# A minibinder against the PLAT domain of pancreatic lipase-related protein 2

Target, the PLAT domain of human pancreatic lipase-related protein 2: WRYKISVTLSGKEKVNGYIRIALYGSNENSKQYEIFKGSLKPDASHTCAIDVDFNVGKIQKVKFLWNKRGINLSEPKLGASQITVQSGEDGTEYNFCSSDTVEENVLQSLYPC

Starting minibinder, 69 residues: SGSMSPAELALFRYLVRKLRRLRRIARRNEEKARRRGQPPDQDEQQHNAEVLEQAADTAAAILALLAQQ

This is the structural model for those sequences.
Amino acid sequence: WRYKISVTLSGKEKVNGYIRIALYGSNENSKQYEIFKGSLKPDASHTCAIDVDFNVGKIQKVKFLWNKRGINLSEPKLGASQITVQSGEDGTEYNFCSSDTVEENVLQSLYPC
Amino acid sequence: SGSMSPAELALFRYLVRKLRRLRRIARRNEEKARRRGQPPDQDEQQHNAEVLEQAADTAAAILALLAQQ
């Protein structure tokens, strides 16, 4: 089951790292999938297609996670201001929003907007 | 000798702070599962495993840097 995911980042500074998304559906919740690895810039958008072994059903929320790479003594905060998910099965498009920014390794839930 | 340079001290402080943060994250995930009365979700299980891997990788990387001092 293919899903097309677009993530718009938020925050104040760029950092090298990666971002991951998990889909929370009415049928089943997915594992985390890596959407992008590289320079994480505030206000940039990243799009990735993922293949899930099952239909998650109606997508009710998503969880966002980011991590910095390497030894970096700074403690930046990043978030996902918007995440869109399009189901390849029926073309349904879901939108999720948040105003939060978080430290690395903190799961951020995003809800329908 | 018996003292650390400012750079070595900064790396050691970073390691301790990072490990404490990772421990807090793992405890929070465990507590959330306990409050729900259900096993952790698949992404939460993956996150806990990643937290342990990051702790080991961070410690190894910092020890390698300190060995170059």

The site comprised target strands and their neighboring loops. The binder's first helix lay along target Ile71 to Glu75 and Glu103 to Asn105. Its second helix and the loop preceding it reached target Arg20, Tyr24, Gln32, Lys63, Leu65 and Leu107.

All structures and binding effects here were computed rather than measured, and may be mistaken. Each candidate was made from, and compared with, the incumbent, the best design up to that point.

## The second helix and the connecting loop

The first candidate carried N48Q, at a second-helix asparagine with no steady target contact. Predicted affinity rose greatly over the starting design, and this became the incumbent. Gln48 made no steady contact either. Elsewhere, binder Leu22 and Asp43 gained packing against target Asn105 and Lys31, respectively, while binder Tyr14 and Ala61 left target Ile71. The binder may have settled differently, but the contacts did not reveal why.

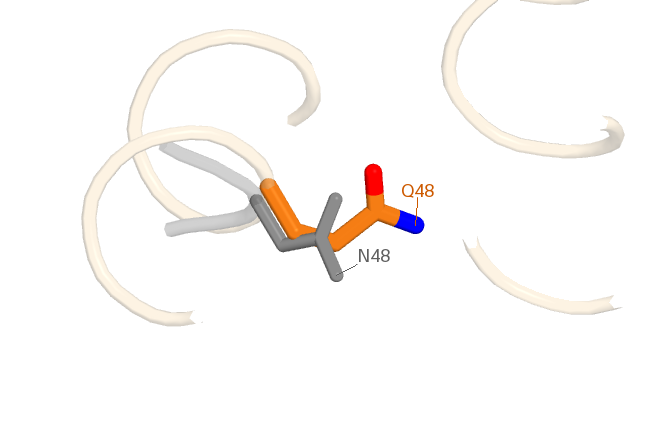
N48Q, with the old side chain gray and the new one orange; target residues, otherwise blue, are too distant to appear. Here and below, any dashes link polar atoms that lie close in one sampled model; the text goes by what most predictions agree on, which may be fewer bonds.

D41E lengthened a binder loop aspartate that hydrogen-bonded to and rested against target Tyr24. Computationally, this candidate bound far less favorably than the incumbent. It could not be placed reliably on the target, so any disturbance of that hydrogen bond by the extra methylene remained conjecture.

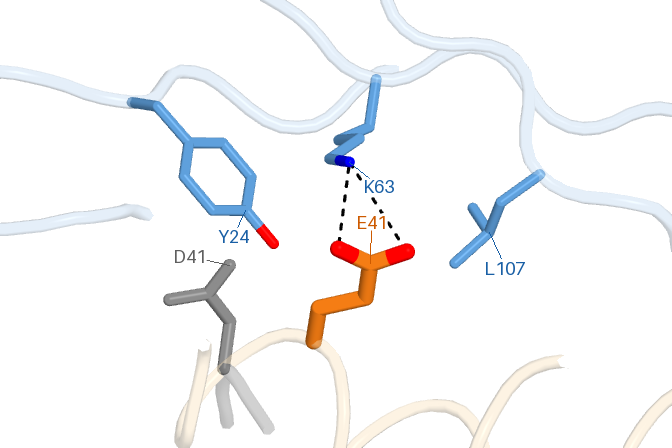
D41E, with the old binder overlaid on the new pose, near target Tyr24, Lys63 and Leu107.

## The acidic patch opposite the first helix

In R21K/Q38E/D41E, the same loop mutation joined changes at binder Gln38, which had no steady partner, and Arg21, which formed salt bridges with target Glu103 and Glu104. The prediction was a large downgrade to binding. The pose shifted: Lys21 paired with target Glu75 but approached the like-charged Lys68, binder Glu38 bridged to target Lys61 and Lys63, and binder Glu41 was disengaged. Binder Arg17 and Lys18 lost their salt bridges, suggesting that the new pairs came at the expense of established ones.

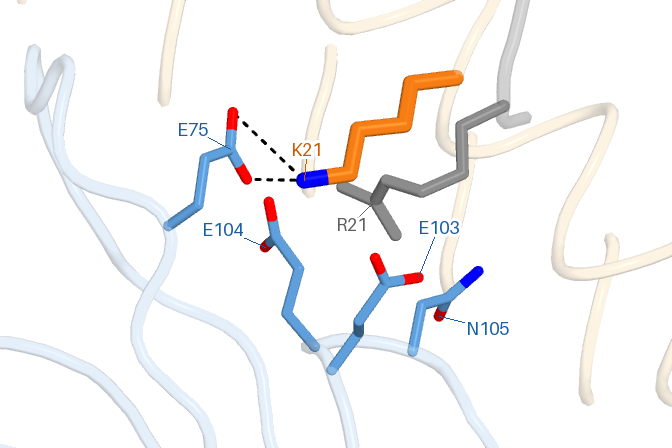
R21K beside target Glu75, Glu103, Glu104 and Asn105.

R21K/D41E/A56E again altered the binder's contacts with the acidic patch and target Tyr24, along with Ala56, a second-helix residue without a steady partner. One would expect this candidate to bind more weakly than the incumbent. Lys21 kept the salt bridge to target Glu103 but not to Glu104, and binder Glu41 hydrogen-bonded to target Asn29 instead of Tyr24. Binder Leu22 and Ile25 also left target Asn105. Any of these changes could have contributed.

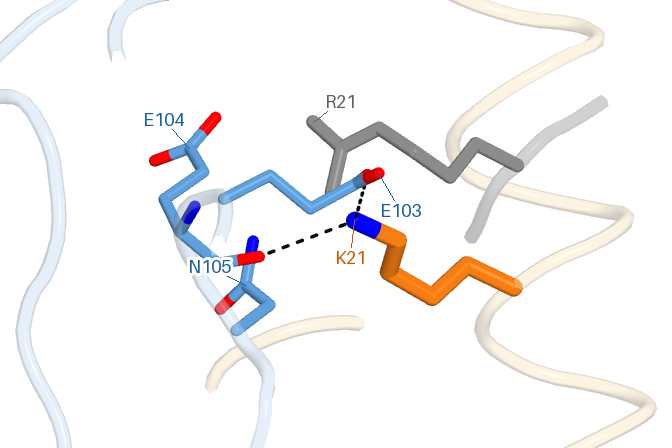
R21K beside target Glu103, Glu104 and Asn105.

R21K/D41E/D57N combined those two interface mutations with one at binder Asp57, which made no steady contact from the second helix. According to the prediction, the binder became far worse at holding the target. No trustworthy pose emerged, and the three effects could not be separated.

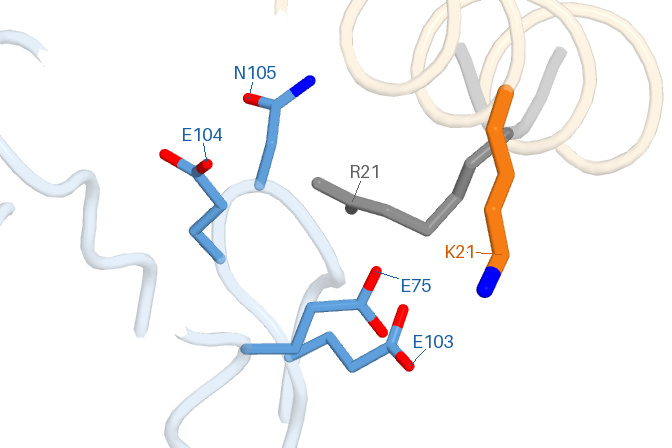
R21K with target Glu75, Glu103, Glu104 and Asn105.

## Around target Leu73 and Asn105

A10F enlarged a first-helix alanine that only grazed target Leu73. Predicted affinity decreased relative to the incumbent. Phe10 packed against target Asn72 and Leu73, but binder Tyr14 lost both its packing against Leu73 and its hydrogen bond to target Lys68. The new ring probably competed with the tyrosine one helical turn away.

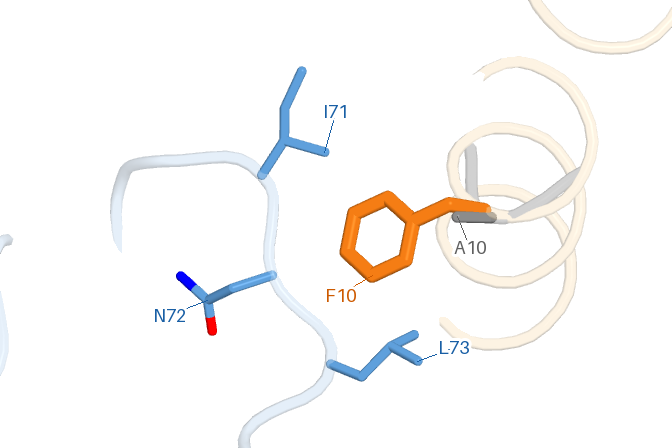
A10F, with the old binder overlaid on the new pose, near target Ile71, Asn72 and Leu73.

Q54Y replaced a second-helix glutamine that hydrogen-bonded to target Asn105. Computationally, the candidate bound much less favorably than the incumbent. Tyr54 hydrogen-bonded to target Glu104 and the Lys68 backbone, and lay against Glu104 and Asn105. However, the hydrogen bond to Asn105 disappeared, as did one between binder Glu50 and target Tyr18. A slim, flexible amide apparently suited this polar spot better than a ring.

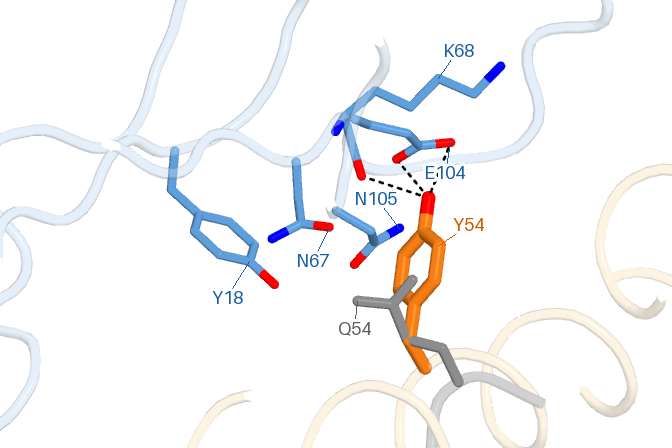
Q54Y among target Tyr18, Asn67, Lys68, Glu104 and Asn105.

## Target Glu103 and Tyr24

S3N/R21K/A56E changed binder Arg21, the partner of target Glu103 and Glu104, and two binder residues without steady contacts, Ser3 and Ala56. It amounted to a slight upgrade in predicted binding and became the incumbent. Lys21 bridged target Glu75 and Glu103, although binder Lys18 lost its bridge to Glu104. Binder Asn3 and Glu56 stayed unengaged. Lysine thus seemed an acceptable cation for the patch, but no single mutation could take the credit.

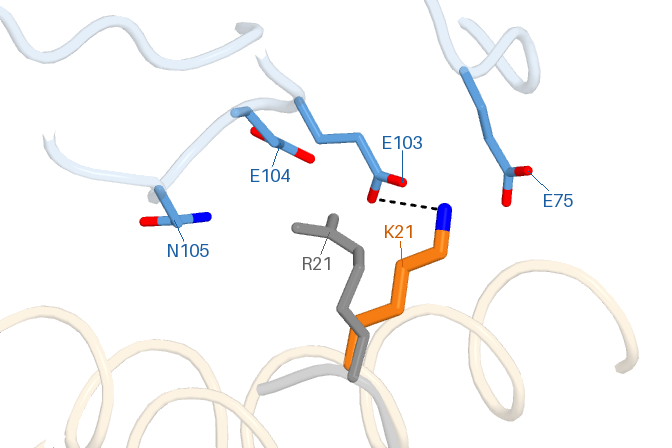
R21K near target Glu75, Glu103, Glu104 and Asn105.

On this background, D41E alone again replaced the binder aspartate bonded to target Tyr24. The expectation from the model was weaker binding than the incumbent's. Glu41 still lay against Tyr24 but hydrogen-bonded to target Asn29. Farther off, binder Tyr14 lost its bond to target Lys68, and binder Lys21 its bridge to target Glu75, so the cost may have been paid along the first helix.

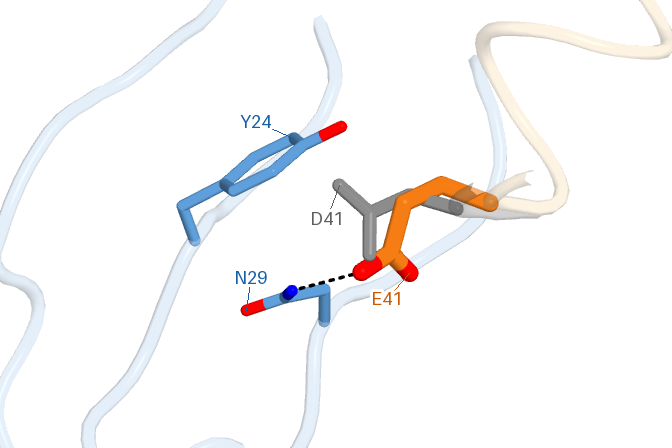
D41E beside target Tyr24 and Asn29.

D41E/D57N/L63R changed that same partner of target Tyr24 together with binder Asp57 and Leu63, neither in steady contact. The prediction left the binder about as good at holding the target, and the incumbent stayed. Glu41 again met target Tyr24 and Asn29, while binder Lys18 regained target Glu104. The two second-helix mutations may have indirectly offset the glutamate's cost.

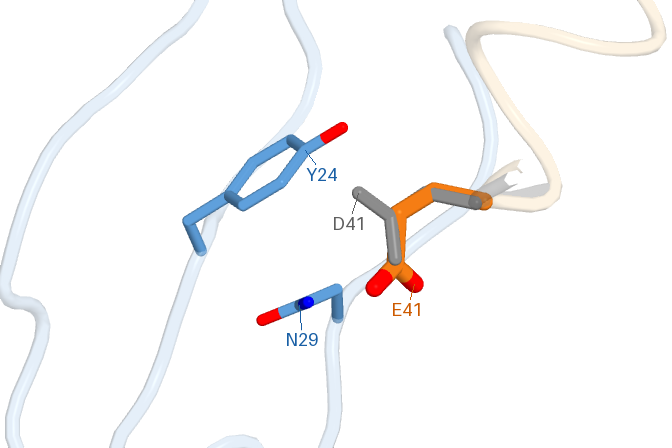
D41E with target Tyr24 and Asn29.

## Target Leu65, Leu107 and the surrounding loops

H47N replaced a second-helix histidine that rested on target Leu65 and Leu107 and hydrogen-bonded to the Asn105 backbone. Modelled affinity fell below the incumbent's. Asn47 preserved the hydrogen bond and the Leu107 contact but lost Leu65, and binder Lys21 let go of target Glu103. The imidazole probably mattered because it could span both leucines while making a polar contact.

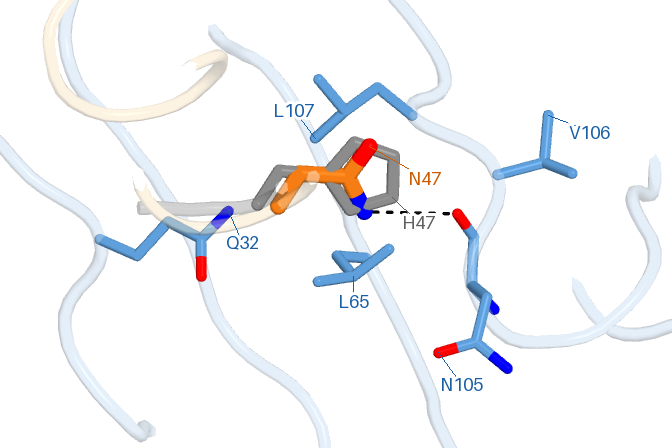
H47N among target Gln32, Leu65, Asn105, Val106 and Leu107.

Y14V/I25N/Q46R involved both helices. Binder Tyr14 had engaged target Lys68 and Leu73, binder Ile25 had touched target Asn105, and binder Gln46 had bonded to the backbone of target Gln32. In the calculation, this candidate compared very unfavorably with the incumbent. Its pose was too uncertain to interpret, though losing an aromatic ring, a hydrophobic side chain and an amide together plausibly removed several supports.

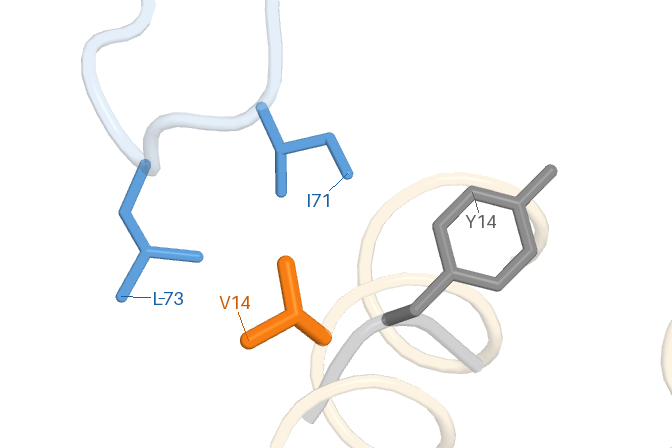
Y14V, with the old binder overlaid on the new pose, near target Ile71 and Leu73.

D41E/D57N/Q69N altered the binder aspartate at target Tyr24, plus binder Asp57 and the terminal Gln69, both without steady partners. It registered as a slight upgrade to computed binding and became the incumbent. Glu41 packed against Tyr24 and hydrogen-bonded to target Asn29, and binder Lys18 recovered its bridge to target Glu104. Because D41E alone had been unfavorable, the small gain presumably depended on the combination.

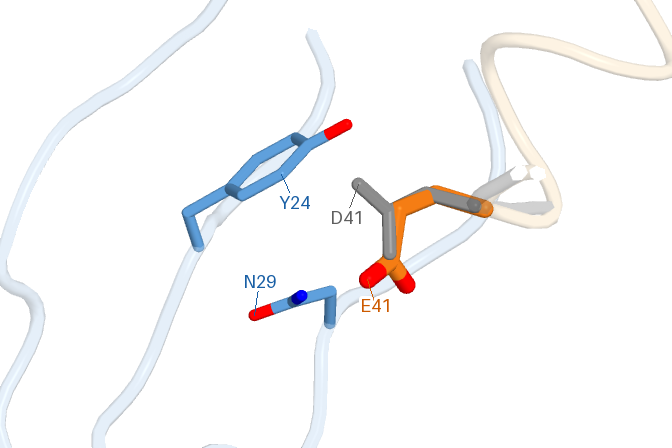
D41E near target Tyr24 and Asn29.

## The strand face under the second helix

D43N/E50D/E56R came next. Binder Asp43 had nestled against target Ala22, Tyr24 and Lys31, hydrogen-bonding to Tyr24 and, through its backbone, to Gln32. Binder Glu50 had paired with target Arg20, while binder Glu56 had no steady partner. One would expect a weaker hold than the incumbent's. Yet Asn43 and Asp50 kept those contacts, and Asn43 added a bond to the backbone of target Ser30. The local contacts explained little, though losses along the first helix, including binder Lys18's salt bridge, may have mattered.

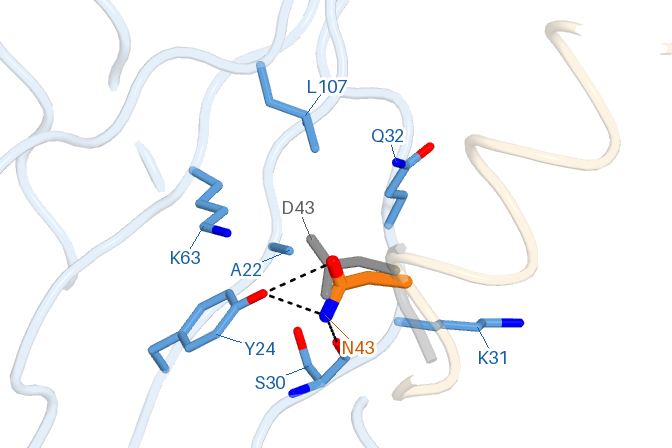
D43N among target Ala22, Tyr24, Ser30, Lys31 and Gln32.

K32E/E41D/H47N changed the binder's unengaged first-helix Lys32, its Glu41 at target Tyr24 and Asn29, and its His47 over the two target leucines. By the prediction, this made the binder much worse at holding the target. Asp41 hydrogen-bonded to both Tyr24 and Asn29, but Asn47 again missed target Leu65, and binder Lys21 again lost target Glu103. The resemblance to H47N alone suggested that this mutation caused part of the loss.

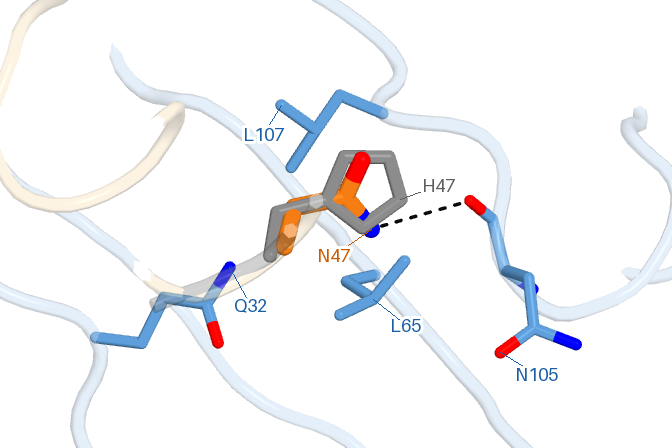
H47N with target Gln32, Leu65, Asn105 and Leu107.

D43R reversed the charge of the binder aspartate seated against target Ala22, Tyr24 and Lys31. Predicted affinity dropped sharply from the incumbent's, and no dependable pose was found. A long cation may have been both crowded and repelled near target Lys31 and Lys63.

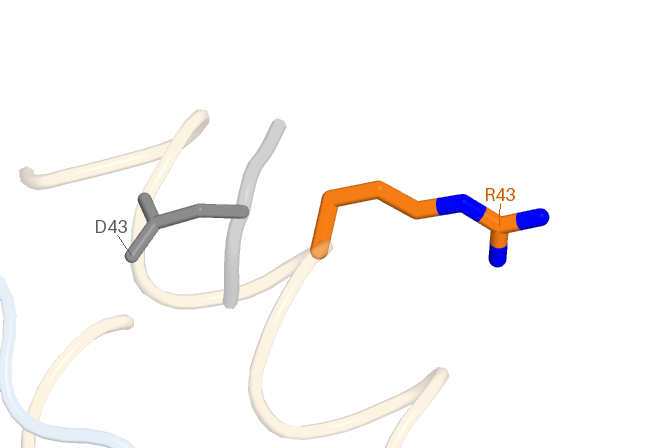
D43R, with the old binder overlaid on the new pose and no target residue near enough to draw.

D43I put a branched hydrocarbon in place of the same aspartate, a hydrogen-bond partner of target Tyr24. Computationally, it bound far less favorably than the incumbent, again with no reliable placement. Since isoleucine is uncharged, repulsion could not account for both results; the position more likely needed a small polar side chain.

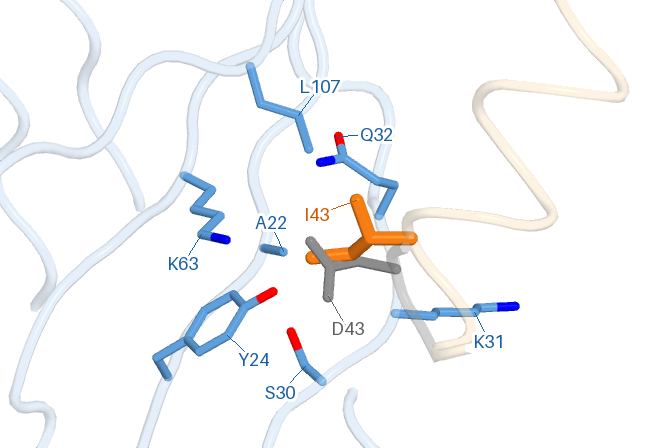
D43I among target Ala22, Tyr24, Lys31, Gln32 and Lys63.

## The acidic patch and the Leu73 loop

K21E/D43N/E50D changed the binder lysine bridging target Glu75 and Glu103, the aspartate at target Tyr24, and the glutamate paired with target Arg20. It read as a large downgrade in predicted binding, with the pose unresolved. D43N and E50D had earlier appeared together in an intact interface, so suspicion fell on placing a carboxylate among the target's glutamates, although K21E was never tested alone.

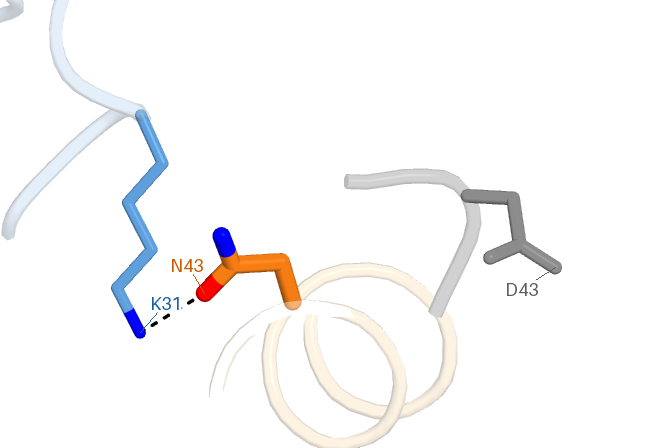
D43N, with the old binder overlaid on the new pose, near target Lys31.

A10W placed an indole where the binder's alanine just brushed target Leu73. One would expect this candidate to bind far more weakly than the incumbent. Trp10 covered target Ile71, Asn72 and Leu73, but binder Tyr14 lost its bond to target Lys68 and its packing against Leu73, and binder Lys21 lost target Glu75. As with phenylalanine, the added bulk seemed to displace more useful contacts.

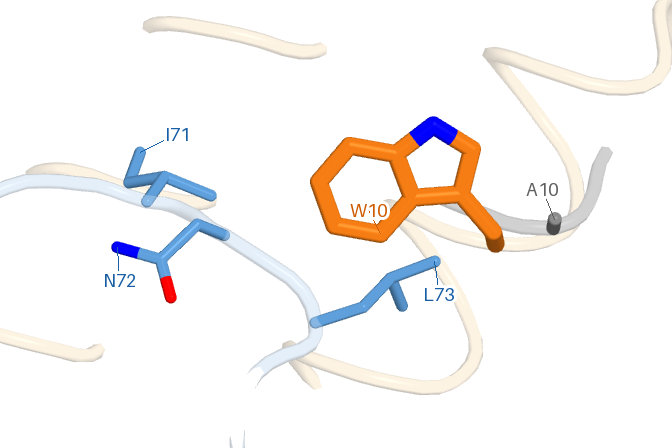
A10W, with the old binder overlaid on the new pose, near target Ile71, Asn72 and Leu73.

## The whole interface

The best design carried S3N/R21K/D41E/N48Q/A56E/D57N/Q69N and was predicted to bind far better than the start, with N48Q the only large step forward.

Its sequence: SGNMSPAELALFRYLVRKLRKLRRIARRNEEKARRRGQPPEQDEQQHQAEVLEQAENTAAAILALLAQN

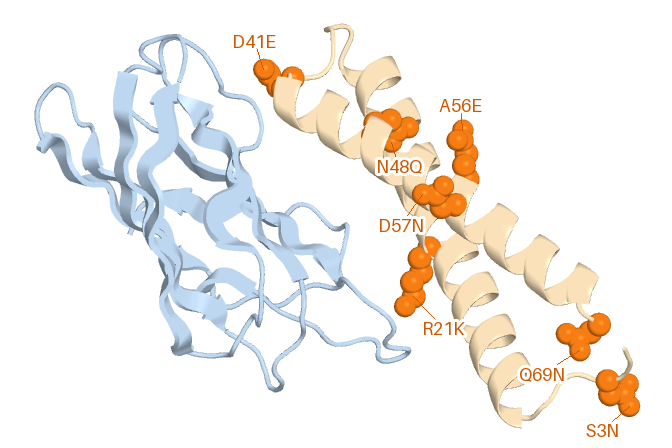
The final complex, with the target pale blue, the binder pale orange and side chains that differ from the start as orange spheres.

On the binder's first helix, the predictions favored cations at 17, 18 and 21 facing target Glu75, Glu103 and Glu104. The best design also kept tyrosine at 14 against target Lys68 and Leu73, a small residue at 10 beside it, and aliphatic side chains at 22 and 25 against target Asn105.

On the second helix, they favored a compact aspartate at 43 against target Tyr24, histidine at 47 across target Leu65 and Leu107, glutamine at 54 for target Asn105, and glutamine at 48 despite its lack of steady contact. Binder Glu44 and Glu50 paired with target Lys63 and Arg20, and binder Gln42 and Gln46 met target Lys31 and Gln32, though none was tested singly. At binder position 41, the preferred acid depended on the accompanying mutations.

The predictions argued against aromatic bulk at binder positions 10 and 54, arginine or isoleucine at 43, asparagine at 47 and, less certainly, an acid at 21. New contacts often failed to pay when they displaced existing ones.